# Reshaping a nanobody against a TetR-family regulator

The target is a TetR-family regulatory protein from Actinomycetes.

Target sequence: MLLVTATNDLRERRRLATQGEIEAVALELFAERGSERTTVEDIAAAAGVSQRTFFRYFPTKEDAALGVNRSFQEAFTAELARGRNVFEAVEATLAGLRTRDGAVERLLRVRCLLARDDNLNRAAIAFDTQACHSNQKLMGGTLRARVVMETVSVALRASLDDWALRRHDGEDADLLEIFREACRYTNLTETP

Starting nanobody, numbered sequentially along the chain: QVQLVESGGGSVQAGGSLRLSCVASGDLASVLDLGWFRQAPGKEREGVAALSLLRRSTYYADSVKGRFTVSLDNAKNTVYLQMNSLKPEDTALYYCAALTIYGRRSSSFSGFNYWGQGTQVTVSA

Folding the sequences together gives this model.
Amino acid sequence: MLLVTATNDLRERRRLATQGEIEAVALELFAERGSERTTVEDIAAAAGVSQRTFFRYFPTKEDAALGVNRSFQEAFTAELARGRNVFEAVEATLAGLRTRDGAVERLLRVRCLLARDDNLNRAAIAFDTQACHSNQKLMGGTLRARVVMETVSVALRASLDDWALRRHDGEDADLLEIFREACRYTNLTETP
Amino acid sequence: QVQLVESGGGSVQAGGSLRLSCVASGDLASVLDLGWFRQAPGKEREGVAALSLLRRSTYYADSVKGRFTVSLDNAKNTVYLQMNSLKPEDTALYYCAALTIYGRRSSSFSGFNYWGQGTQVTVSA
Repeated sequence: MLLVTATNDLRERRRLATQGEIEAVALELFAERGSERTTVEDIAAAAGVSQRTFFRYFPTKEDAALGVNRSFQEAFTAELARGRNVFEAVEATLAGLRTRDGAVERLLRVRCLLARDDNLNRAAIAFDTQACHSNQKLMGGTLRARVVMETVSVALRASLDDWALRRHDGEDADLLEIFREACRYTNLTETP
Repeated sequence: QVQLVESGGGSVQAGGSLRLSCVASGDLASVLDLGWFRQAPGKEREGVAALSLLRRSTYYADSVKGRFTVSLDNAKNTVYLQMNSLKPEDTALYYCAALTIYGRRSSSFSGFNYWGQGTQVTVSA
């Protein structure tokens, strides 16, 4: 029991470290060469893994750039599972970003990359759309769930865009406060 | 760390054209703006032309509007400055510069925090 538990913990830590290394290498190569000119072979070689190992972690090369999006979705769904409503779950997820070392920096770096790489931007939109649909199902798949999730998704995207531009302009902008403001414009009501 | 290497400087007669190039490398995911500055002998360094990656837009000093064009080749990580209708007052050492997420902008040409070595442009009457 104890040996098996310790082995599983070590294996999981190695898996996360390998995934993180591949993600970091992918972002560097995409920034340097553009995503359309970067192959899975390029990323795998630079990360010191085989192409087969790459595909264990990511179905496509573009997915390696979407770690921030996946992490947000995972944190959001965990907050929903804790009984928070959709707005509370987004706020808690954004507040959690401020407490993690380098998370705000990584978010801004990804936003910058997406702004200059249309292929990666399309992949990010597709991921976010699928995440929105999955969240609607988690909330019961009702019309109310669809409307609330789509509205919150628009408010969040607008907030991320506004935040990135404020940071570009030298403002000390707070993403959570921007999101709270955006929600006030939507006249959203509490759910479940 | 962002590295910037300029090229394309030289001498030209008034009314002529030059094209400067700047190859960027290093931590390019952190870059917000790329652009050009210049410094004439005895004068302060001044912004000339730059582009914002987030806004997908370009901006220029008033003195060069309509004559200079800044552009980016993403595939080569190369920013260009096309300089047309050159005047003797354009004579200067031209620097490529980057504004990253670590810089502190307060106005259009402020906060640039990585610099090239410069390339000389000389415009004779």

Every structure and binding effect described here comes from computation, not measurement.

## Step 1

The first swap is Ile101 to Tyr, in CDR3, where the isoleucine rests against the target's Glu105 and Leu108. Predicted binding is far lower than for the starting design, which we keep. No reliable pose emerges, perhaps because the ring needs more room than this spot offers.

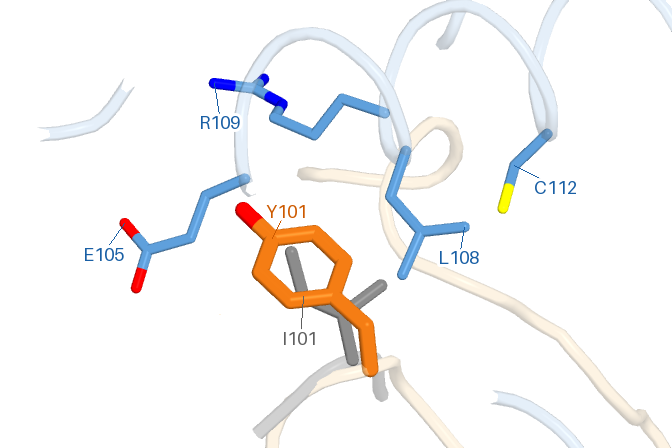
Ile101 to Tyr near target Glu105 and Leu108, with the old side chain gray, the new one orange and target residues blue. Dashes in these pictures mark polar contacts in a single prediction; the discussion ignores those that don't recur across predictions.

## Step 2

Next come Asp27 to Val in CDR1, with Ser52 to Asn and Arg56 to Pro in CDR2. On the target, Asp27 pairs with Arg109, Ser52 hydrogen-bonds to His168, and Arg56 holds Asp118 and the Ala115 backbone.

The trio seems unfavorable to predicted binding and is dropped. The pose shifts, with Val27 against target Glu32 and Arg33, Asn52 bonded to Asp169, and Pro56 lacking a steady partner. The lost salt bridges are plausible culprits, though the swaps cannot be separated.

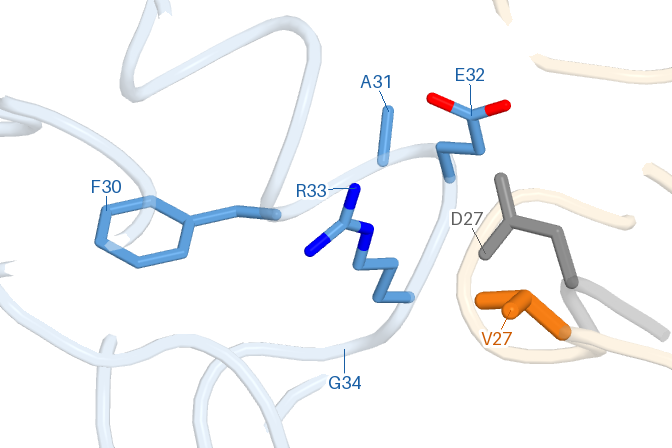
Asp27 to Val near target Glu32 and Arg33, with the old binder laid onto the new pose.

## Step 3

Asp33 to Asn removes the charge from a CDR1 residue that touches and hydrogen-bonds to the target's His168. The computed outcome is a large loss, so Asp33 stays. The variant finds no dependable pose, suggesting that an amide cannot replace the carboxylate beside this histidine.

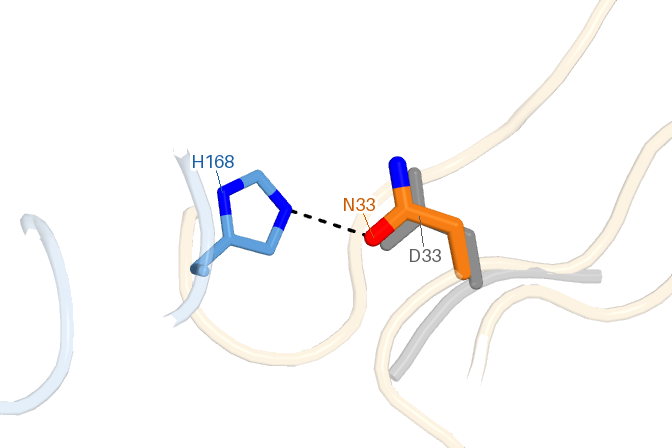
Asp33 to Asn beside target His168.

## Step 4

Leu32 to Trp enlarges a CDR1 side chain lying against the target's Cys112 and His168. With this swap, engagement will likely be enhanced, and we carry it forward. The indole keeps both partners and reaches target Leu108 and Arg167, probably covering surface that leucine leaves open.

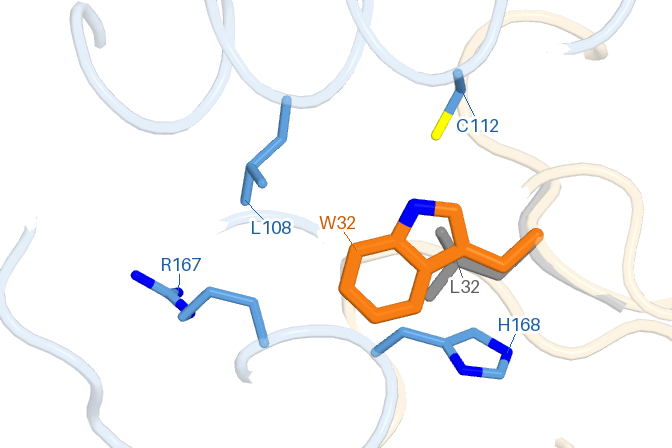
Leu32 to Trp among target Leu108, Cys112, Arg167 and His168.

## Step 5

In CDR3, Leu99 to Tyr replaces a residue that only grazes the target's His168. Relative to the best design so far, this strengthens the predicted association and is kept. Tyrosine lies against His168 and hydrogen-bonds to its backbone, apparently outweighing the bonds that binder Arg55 and Arg105 lose to that histidine.

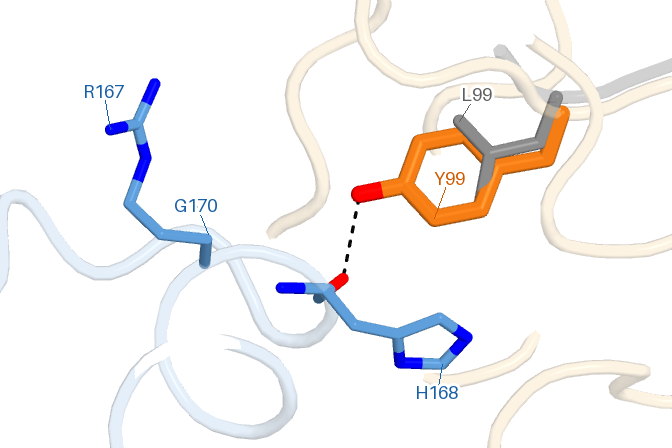
Leu99 to Tyr near target Arg167, His168 and Gly170.

## Step 6

Arg105 to Thr shortens a CDR3 residue that now just brushes the target's His168, Asp169 and Gly170. The swap shifts modelled binding unfavorably, and arginine stays. Threonine makes no lasting contact; even a loosely held positive charge may be useful near Asp169.

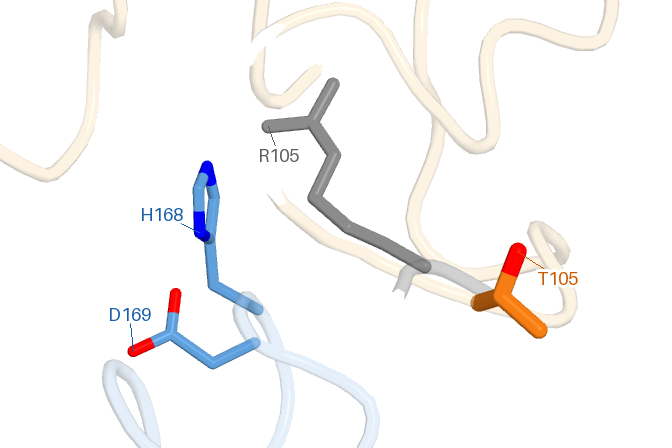
Arg105 to Thr near target His168 and Asp169.

## Step 7

This step combines Leu28 to Phe, Leu53 to Pro and Tyr102 to Asn, one in each CDR. Leu28 sits against target Ala31, Leu53 skims Ala115 and Arg116, and Tyr102 hydrogen-bonds to Glu105 and Arg109.

Predicted binding is lower, and none is kept. Phe28 and Pro53 both settle against target Arg116, but Asn102 holds only Glu105, and binder Arg56 lets go of Ala115 and Asp118. Those polar losses may outweigh the added packing.

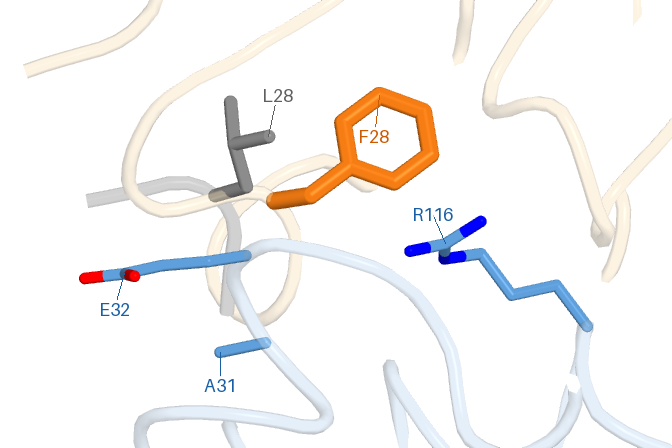
Leu28 to Phe near target Ala31, Glu32 and Arg116.

## Step 8

Here Ala29 to Thr and Ser30 to Pro in CDR1 accompany Leu54 to Phe in CDR2. Ala29 and Ser30 have only glancing contacts, including target Arg109, while Leu54 meets Ala164, Leu165 and His168.

The set seems favorable to predicted binding and joins the best design so far. Thr29 and Pro30 press against target Arg109, Phe54 extends to Cys112 and Ala115, and the CDR1 backbone gains hydrogen bonds to Arg116. A snugger fit could explain the gain, but the credit belongs to the group.

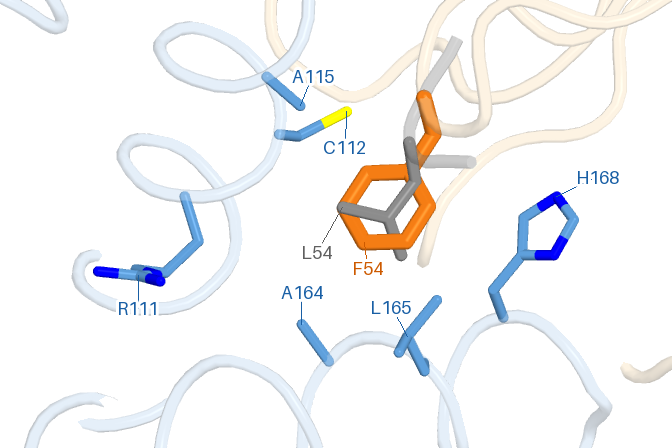
Leu54 to Phe among target Cys112, Ala115, Ala164, Leu165 and His168.

## Step 9

Thr29 to Ala is now joined by Tyr99 to Arg and Arg104 to Lys in CDR3. Thr29 leans on target Arg109, Tyr99 holds His168, and Arg104 lightly touches Gly170 and Asp172.

Against the best design so far, the computed outcome is a large loss, and the set is discarded. Arg99 still hydrogen-bonds to target His168 but lacks the ring's packing, Ala29 makes only faint contacts, and Lys104 has no stable partner. Reduced packing may be responsible, though no single swap can be blamed.

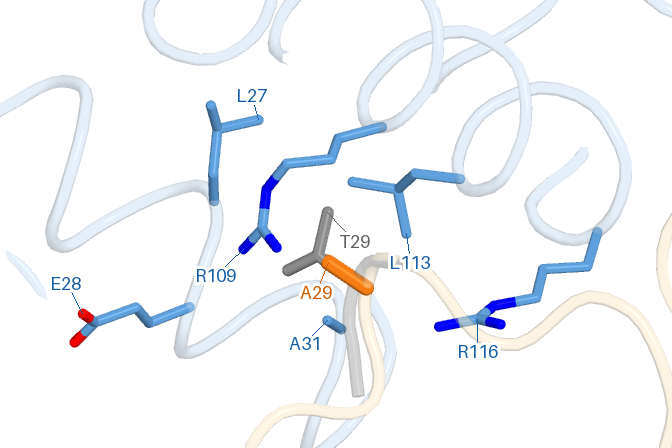
Thr29 to Ala near target Ala31, Arg109 and Arg116.

## Step 10

Pro30 to Lys changes a CDR1 residue nestled against the target's Arg109. Engagement will likely be impaired, so proline remains. Lysine hardly reaches Arg109, although binder Thr29 gains a hydrogen bond to it. A floppier loop and a like charge beside arginine could both contribute.

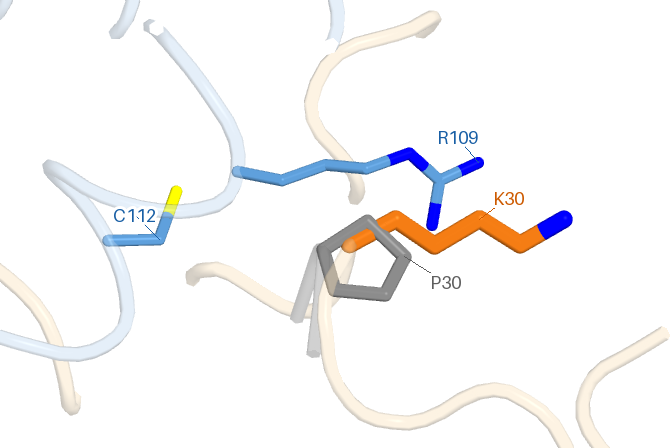
Pro30 to Lys near target Arg109 and Cys112.

## Step 11

Tyr102 to Phe removes the hydroxyl from the CDR3 residue hydrogen-bonded to the target's Glu105 and Arg109. This greatly weakens the predicted association, and tyrosine is retained. The ring still lies against Glu105, but the hydrogen bonds vanish, pointing to the hydroxyl as the important part.

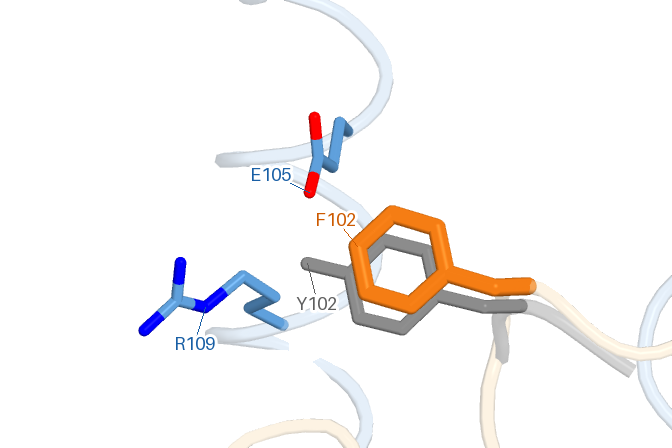
Tyr102 to Phe beside target Glu105 and Arg109.

## Step 12

Ile101 to His revisits the CDR3 position touching the target's Leu108. The swap shifts modelled binding sharply downward and is set aside. As with tyrosine, no convincing pose appears, so the site probably prefers a branched aliphatic group to a polar ring.

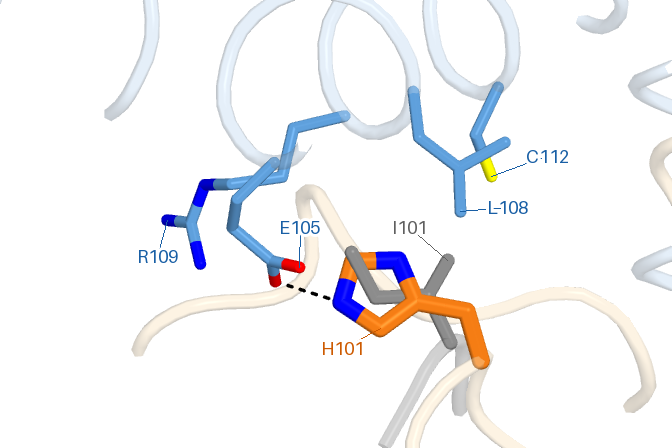
Ile101 to His near target Glu105, Leu108 and Cys112.

## Step 13

Ser52 to His enlarges a CDR2 residue that by now scarcely meets the target's His168. Predicted binding is far lower, so serine stays. His52 touches and hydrogen-bonds to His168, but binder Phe54 and Arg55 lose contacts there, and Arg55 releases the target's Leu165 backbone. The new ring seems to crowd out more useful neighbors.

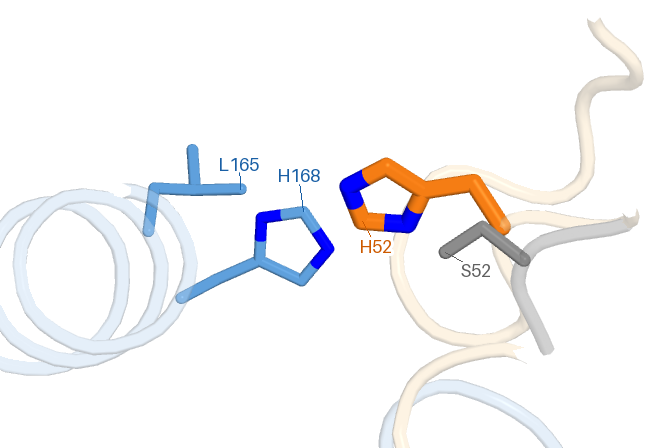
Ser52 to His near target Leu165 and His168.

## Step 14

Ser52 to Lys, Phe54 to Tyr and Arg56 to Ala all fall in CDR2. Ser52 borders target His168, Phe54 covers the patch around Cys112 and Leu165, and Arg56 holds Ala115 and Asp118.

Together they seem strongly unfavorable to predicted binding and are dropped. With no trustworthy pose, we cannot distinguish crowding at 52, a buried hydroxyl at 54 or the missing salt bridge at 56 as the cause.

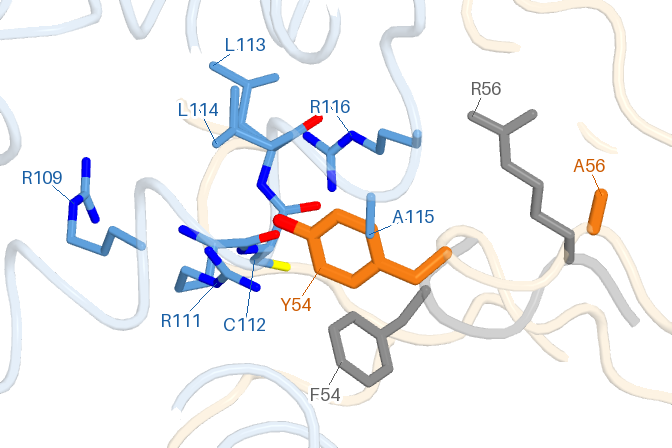
Phe54 to Tyr and Arg56 to Ala near target Cys112, Ala115 and Arg116, with the variant laid onto the earlier design's pose.

## Step 15

Leu28 to Asn alters a CDR1 residue whose side chain meets target Ala31 and whose backbone bonds to Arg116. The computed outcome is a large loss, and leucine is kept. Asn28 moves against target Glu28 and its backbone bonds to Arg109, which loses its contacts with binder Asp27 and Thr29. Leucine probably helps hold this loop in register.

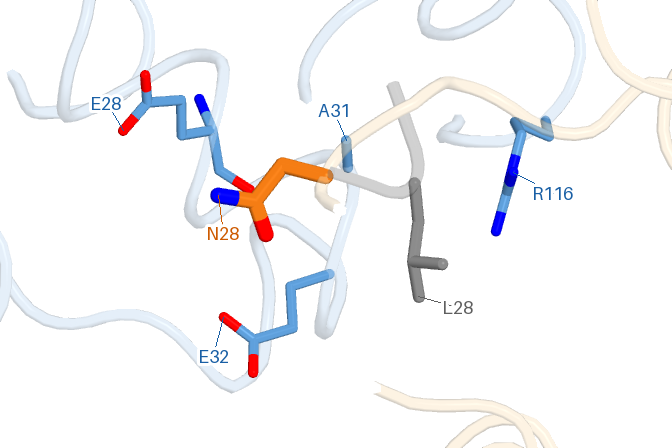
Leu28 to Asn near target Glu28, Ala31 and Arg116.

## Step 16

Arg55 to Val replaces a CDR2 residue that lies along target Leu165 and His168, hydrogen-bonds to both, and forms a salt bridge with Asp169. Engagement will likely be severely impaired, so arginine stays. No credible pose results, presumably because valine has neither the reach nor the charge for these partners.

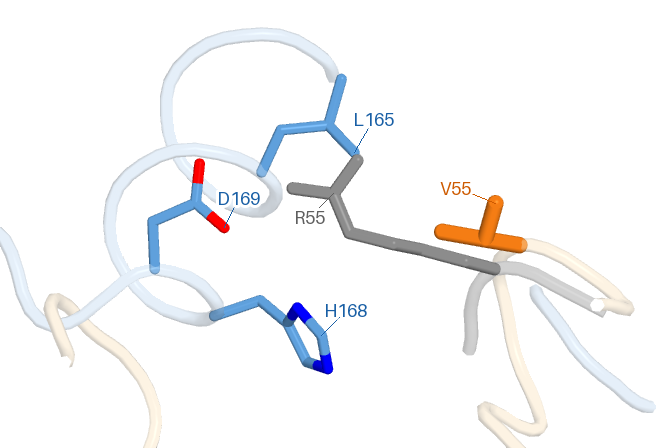
Arg55 to Val near target Leu165, His168 and Asp169, with the variant laid onto the earlier design's pose.

## The best design and what the target wants

The best design comes from step 8 and carries Ala29 to Thr, Ser30 to Pro, Leu32 to Trp, Leu54 to Phe and Leu99 to Tyr. Its interface is confidently modelled, and its predicted binding is far better than the starting nanobody's.

Final sequence: QVQLVESGGGSVQAGGSLRLSCVASGDLTPVWDLGWFRQAPGKEREGVAALSLFRRSTYYADSVKGRFTVSLDNAKNTVYLQMNSLKPEDTALYYCAAYTIYGRRSSSFSGFNYWGQGTQVTVSA

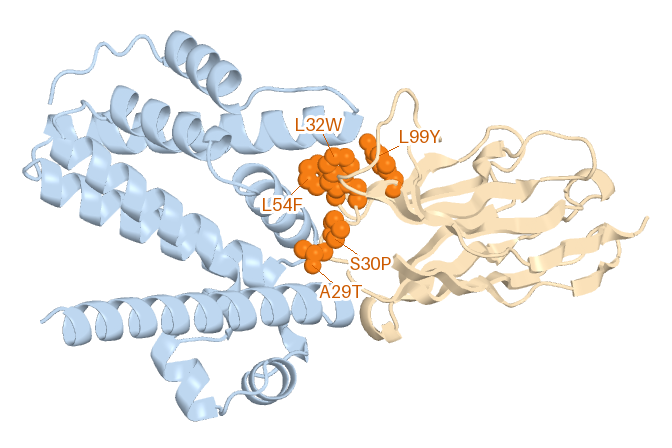
The whole final complex, with the target pale blue, the binder pale orange and side chains that differ from the start as orange spheres.

The predictions favor aromatic side chains around the target's His168 and Cys112: Trp32, Tyr99 and, with less certain individual credit, Phe54. They also favor specific polar partners, with binder Asp33 at His168, Arg55 at Asp169, and the Tyr102 hydroxyl at Glu105 and Arg109. Binder Arg105 is worth keeping, as are probably the salt bridges from Asp27 and Arg56, which were changed only in combinations.

Elsewhere on the binder, the predictions prefer aliphatic Leu28 and Ile101, proline at 30 and a small residue at 52. They argue against polar rings at 101, bulk at 52, lysine at 30, asparagine at 28, and stripping the charge from 33 or 55 or the hydroxyl from 102.